# Interface changes in a minibinder against an HPt domain-containing protein

Target, an HPt domain-containing protein from unclassified Candidatus Omnitrophota: MENKKLLVDLAQNSSSLHITPQIYLRILQKAIDQTSQDIKDMESALPISDYPKVQTITHKLIGDYENLRITMLSSLARQMNVMVKAQQDTEKIVLLLNDFVTYFEQLRQFVAKSKTT

Starting minibinder, 74 residues: EEREERELEPLLAFAKRLKRKRKGSGDEKTFRKERFLELILSYLEDEEDADDDDDTVPIIPQIASLIEMILKEQ

The predicted pose of the binder on its target:
Amino acid sequence: MENKKLLVDLAQNSSSLHITPQIYLRILQKAIDQTSQDIKDMESALPISDYPKVQTITHKLIGDYENLRITMLSSLARQMNVMVKAQQDTEKIVLLLNDFVTYFEQLRQFVAKSKTT
Amino acid sequence: EEREERELEPLLAFAKRLKRKRKGSGDEKTFRKERFLELILSYLEDEEDADDDDDTVPIIPQIASLIEMILKEQ
């Protein structure tokens, strides 16, 4: 029984930043918009072994999601960043990217549903 | 209304100047701050019509406080 569900504590995350959940969600939406493009860029970079690009992107994603307290995404970005720096197996980096995308889609859905009542 | 924007505008200009001055520092904490300020600026640029939400939450003081907190972190 695998529980691959992203858990977002909206109240805790926003209060730790001293902002309302509404403002937190709006800032988080901007990160989500950027991450959508970052994923596309990494998907294009990995088949051509452009590891410096993946390294730059994953470093950015670590910062973005640590700032926003979305630890699952920042942890996966960090794992990819470590493997890219070590020039390790591209296949493993792709698997980590697939996991990242899976949780990212859950985050997108969480934010979209939070805008309703 | 415009008074709240006037309070925030100097902080935004200051944050943008610090972001440019600190490029290439290499410090991980500075990089993380720059990422956070970038997201906040992106939000603010899109929210020039924030009053359309018809919301009584005081957005600008909260953003100003968040920016000050980020700038004070080492």

The site is largely helical. Target L17, I19, I23, I27 and L68 form a hydrophobic surface, accompanied by polar residues including target R26, K30, H59, K60, D64 and E66. The binder meets it mainly with helices 3 and 4.

All structures and effects on binding are computed, not measured. Each variant is made from and compared with the incumbent, the best design so far. Residues belong to the binder unless marked as the target's.

## 1. E28D+F36M

With E28D+F36M, the complex is predicted to be less stable. In helix 3, E28 hydrogen-bonds to and rests against target H59, which the shorter D28 scarcely reaches. M36 keeps the contacts of F36 with target L17 and N67, so the shortened acid is the likelier cause. The starting design stays.

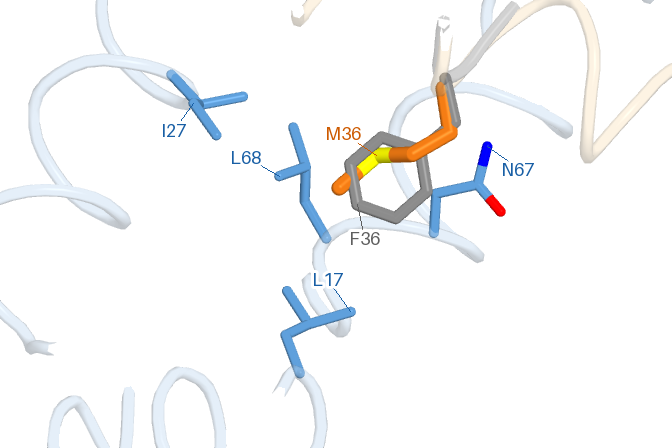
F36M beside target L17, I27, N67 and L68, with the old side chain gray, the new one orange and target residues blue. Only one of the repeated predictions is pictured each time, with dashes for its possible hydrogen bonds; the discussion ignores those that don't recur across predictions.

## 2. R32A+F36W

R32A+F36W weakens predicted binding and is dropped. A32 in helix 3 keeps a backbone hydrogen bond to target N67 but loses the arginine's packing and its salt bridge to target E66. The larger W36 adds contacts with target I27 and L68, but either fails to compensate or carries its own cost.

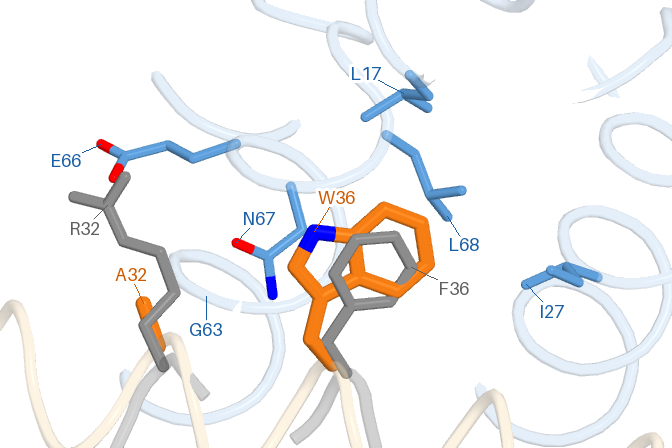
R32A+F36W with target L17, I27, E66, N67 and L68.

## 3. E28D+R35S+E38D+D46E

The binder receives E28D+R35S+E38D+D46E, and the computed outcome is a steep decline. The variant cannot be placed reliably on the target. In the incumbent, which stays, R35 hydrogen-bonds to target Q34 and pairs with target D64, roles that a short, neutral serine is unlikely to fill. The other helix 3 changes may also matter, since E28 engages target H59 and D46 pairs with target K30.

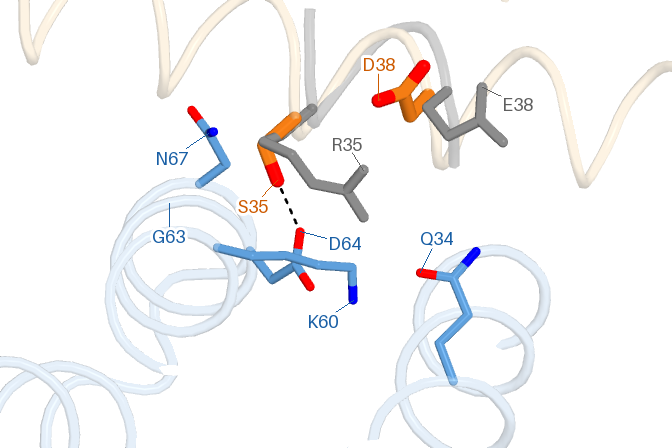
R35S+E38D with target Q34, K60 and D64.

## 4. R32K+F36M

Introducing R32K+F36M leaves predicted affinity about the same. K32 loses some packing but remains positive and keeps the salt bridge to target E66. The flexible, hydrophobic M36 covers target L17 and N67 as F36 does. The incumbent is retained.

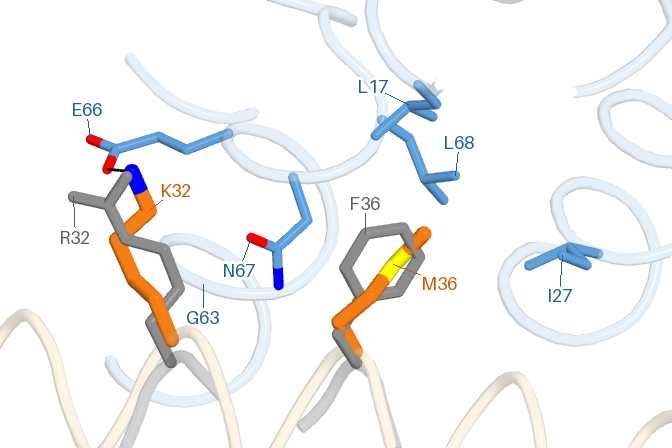
R32K+F36M with target L17, E66 and N67.

## 5. E28T+Q62F

With E28T+Q62F installed, the design is expected to be a far inferior binder and is set aside. No dependable bound arrangement emerges. Q62 in helix 4 lies against target I23 and hydrogen-bonds to the backbone of target T20, a bond that a phenylalanine side chain cannot make. T28 may also be too short to reach target H59.

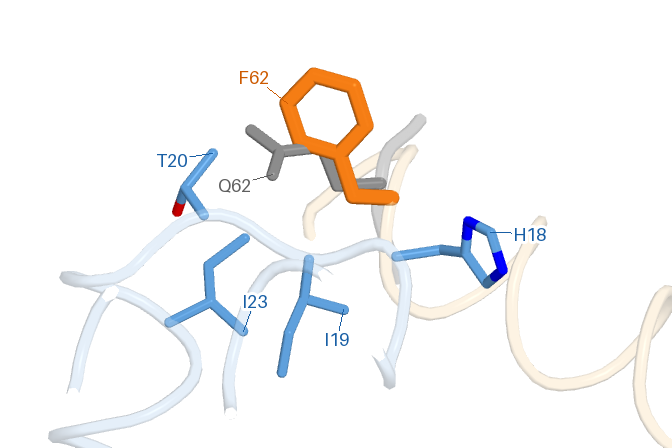
Q62F with target H18, I19, T20 and I23.

## 6. E47I+S65N

The prediction for E47I+S65N is a probable gain in affinity. E47 in helix 3 only grazes target R26, and neither I47 nor either residue at helix 4 position 65 touches the target consistently. The contacts do not explain the gain. This variant becomes the incumbent.

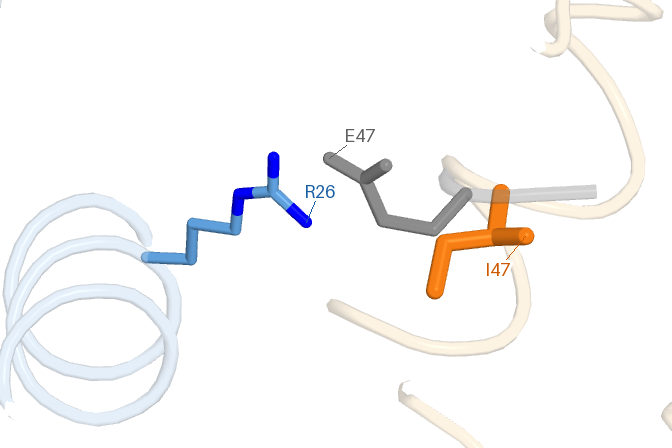
E47I with target R26.

## 7. R35N+D55E+L66P

If the binder acquires R35N+D55E+L66P, the modelled complex is far less stable. Its geometry is uncertain, and the incumbent stands. Neutral N35 cannot form the salt bridge to target D64. Proline may distort helix 4 where L66 covers target L17 and I19, while lengthening loop residue D55 may disturb its pairing with target R26.

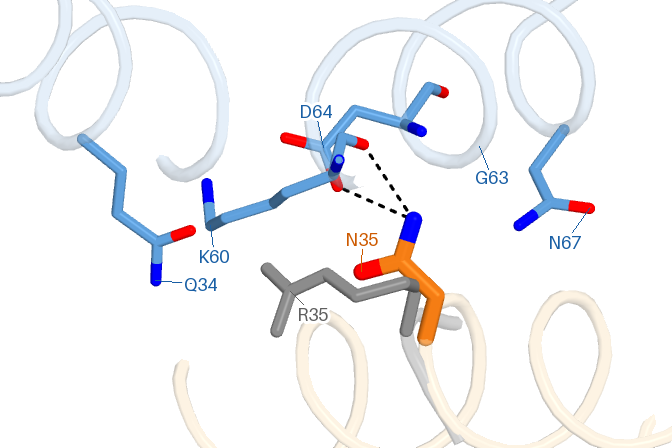
R35N with target Q34, K60 and D64.

## 8. R32K+F36M

R32K+F36M, now on the incumbent carrying I47 and N65, has essentially no effect on predicted binding. The salt bridge to target E66 and the contacts with target L17 and N67 persist. K32 avoids the arginine's close approach to the like charge of target R78, without evident benefit. The pair is not adopted.

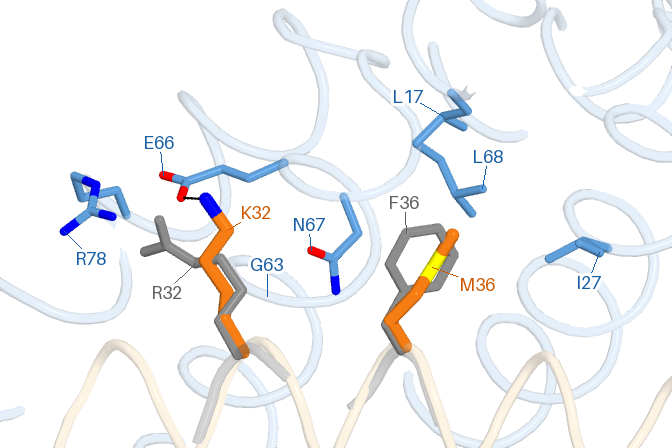
R32K+F36M with target L17, E66, N67 and R78.

## 9. F31N+S42W

The changes F31N+S42W bring a large decline in computed binding and are discarded. The variant has no well-defined position on the target. Small, polar N31 probably loses the broad contact that the F31 ring makes with target H59 and K60. Farther along helix 3, S42 just brushes target K30, and tryptophan may be too bulky there.

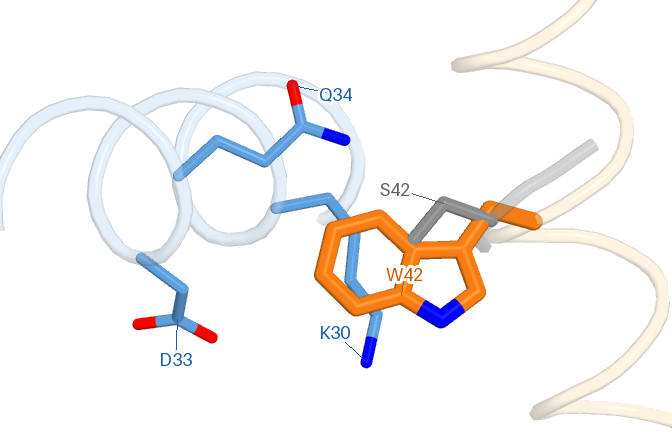
S42W with target K30, D33 and Q34.

## 10. R32K+T56L

Introducing R32K+T56L raises predicted affinity, and both changes are carried forward. K32 keeps the bonds to target E66 and N67, adds packing against that glutamate and lies clear of target R78. Loop position 56 has no lasting target contact before or after. Because R32K gives no gain alongside F36M, an indirect contribution from L56 is plausible, though neither change is isolated.

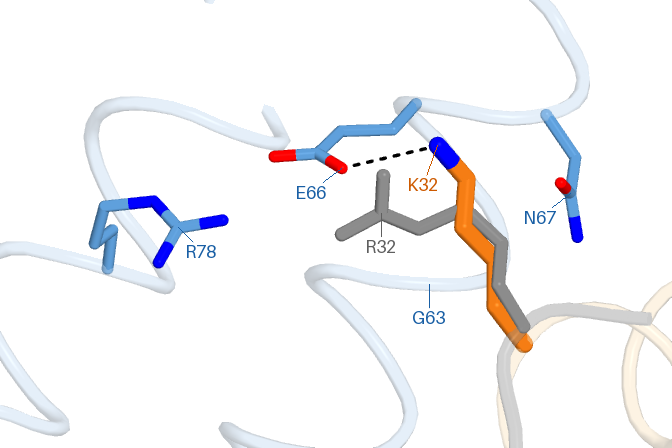
R32K with target G63, E66, N67 and R78.

## 11. F31Y+Y43F

With F31Y+Y43F installed, the design is predicted to be a roughly equivalent binder. Y31 keeps the ring contacts and adds a hydrogen bond to the backbone of target K60. F43, also in helix 3, stays against target R26 and I27 and reaches target I23. Preserving the rings appears to preserve the interface, and the incumbent is unchanged.

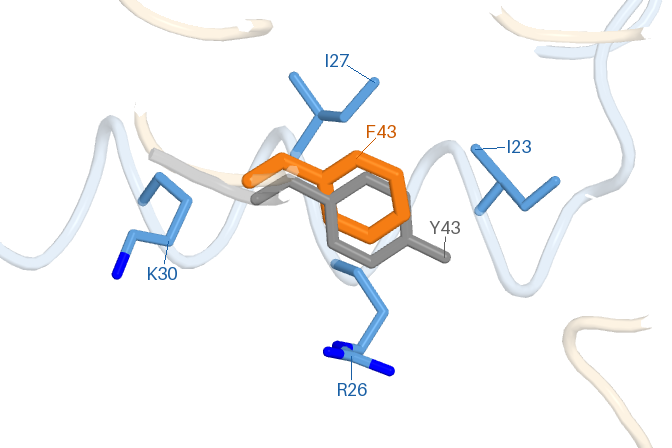
Y43F with target I23, R26, I27 and K30.

## 12. R35K+F36Y+Q62F

For R35K+F36Y+Q62F, the expectation is a large loss in affinity. No reliable binding mode is found, and the variant is dropped. K35 keeps the charge but lacks the branched guanidinium that may let R35 engage target Q34 and D64 together. Y36 brings a hydroxyl toward hydrophobic target L17, and the F62 side chain cannot bond to target T20. Any of these could contribute.

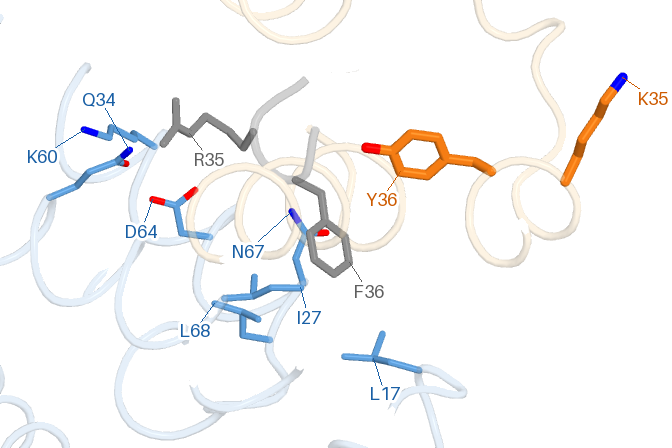
R35K+F36Y, overlaid on the incumbent's pose, with target L17, Q34, K60, D64 and N67.

## 13. F31L+R35H+I59L+M69I

Given F31L+R35H+I59L+M69I, the complex is predicted to be much less stable, so the incumbent stays. H35 bonds to target H59 in place of target Q34 and D64, and L31 loses target K60. I69 shifts from target L17 to target H18, and F36 also loses target L17. These losses probably outweigh additions such as the contact of L59 with target R26.

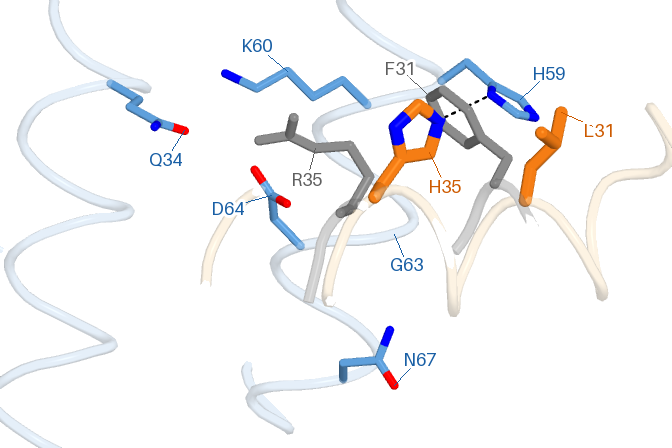
F31L+R35H with target Q34, H59, K60 and D64.

## 14. F31Y+F36M+V57A+M69R

F31Y+F36M+V57A+M69R improves modelled binding and becomes the incumbent. Y31 and M36 keep their predecessors' partners, and loop position 57 remains without a stable contact. In helix 4, M69 rests on target L17, whereas R69 lies against target H18 and hydrogen-bonds to the backbone of both. These bonds may explain the gain, despite L66 losing target L17, but M69R is not tested alone.

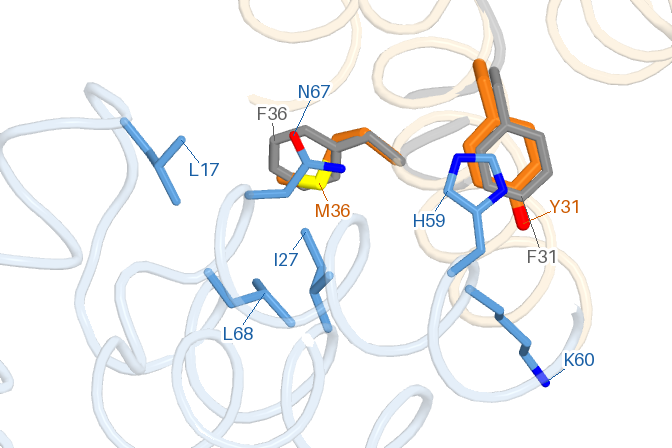
F31Y+F36M with target L17, H59, K60 and N67.

## 15. R22Q+T30G+I60L

The binder receives R22Q+T30G+I60L, and the predicted outcome is an improvement. These positions, in helices 2, 3 and 4 respectively, make no persistent target contact in either design. L66 regains target L17, which may reflect a small adjustment of the fold, but the cause remains unclear. All three changes are kept.

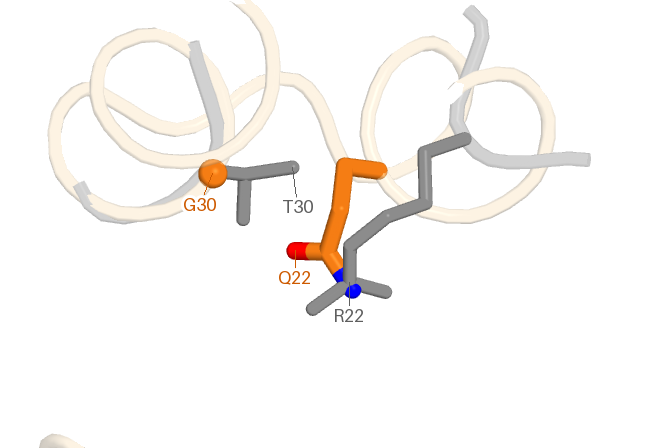
R22Q+T30G, with no target residue near enough to be drawn.

## 16. Y31M+R35N+M36I+I63Y

Introducing Y31M+R35N+M36I+I63Y sharply lowers predicted affinity, and the incumbent stands. The bound geometry is unresolved. The changes remove both the ring against target H59 and K60 and the charge paired with target D64. Branched I36 may also fit poorly, and Y63 may crowd target I23 and I27, which I63 in helix 4 only skims.

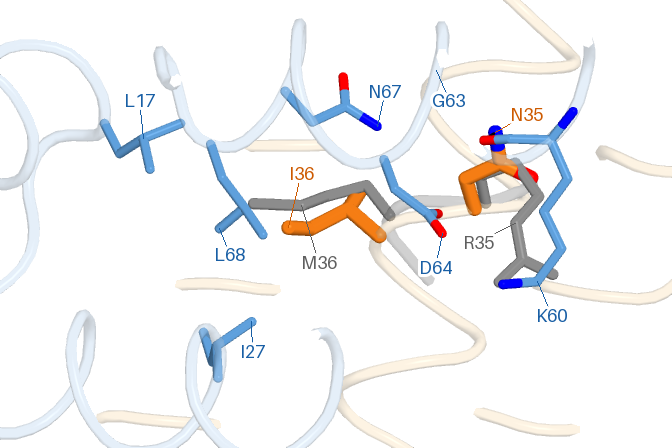
R35N+M36I with target L17, K60, D64 and N67.

## Final design and target preferences

The best design is variant 15: EEREERELEPLLAFAKRLKRKQKGSGDEKGYKKERMLELILSYLEDIEDADDDDDLAPILPQIANLIERILKEQ

It accumulates the changes of variants 6, 10, 14 and 15. It is predicted to bind far better than the starting design, and its interface is modelled with confidence.

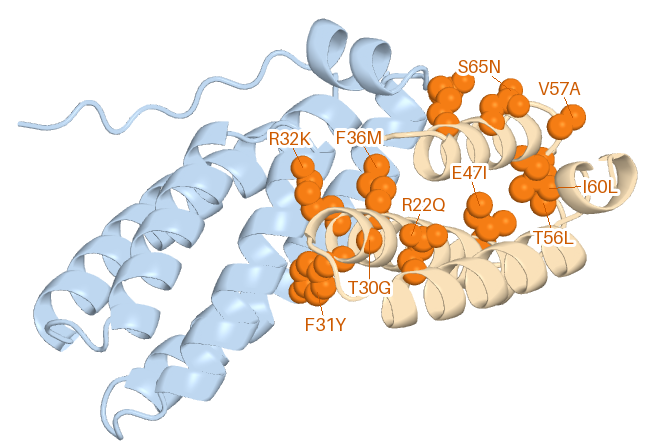
The final complex, with the target pale blue, the binder pale orange and side chains that differ from the start as orange spheres.

The predictions favor long charged side chains on helix 3: E28 reaching target H59, lysine or arginine at 32 for target E66, and R35 linking target Q34 and D64. They also favor phenylalanine or tyrosine at 31 against target H59 and K60, and phenylalanine or methionine at 36 against target L17 and N67. L39, an aromatic ring at 43 and D46, paired with target K30, complete this face, although their individual importance is untested.

On helix 4, the favored design covers target I23, I19 and L17 with hydrophobic I59 and L66, while Q62 and R69 hydrogen-bond to the target backbone. Several gains involve positions outside the interface, so those also merit attention.

The predictions argue against replacing R35, shortening E28, removing the charge at 32 or the ring at 31, and placing tryptophan at 42, phenylalanine at 62 or proline at 66. Each warning rests on combined changes. The most often repeated concerns R35, since every variant lacking it is predicted to bind far worse.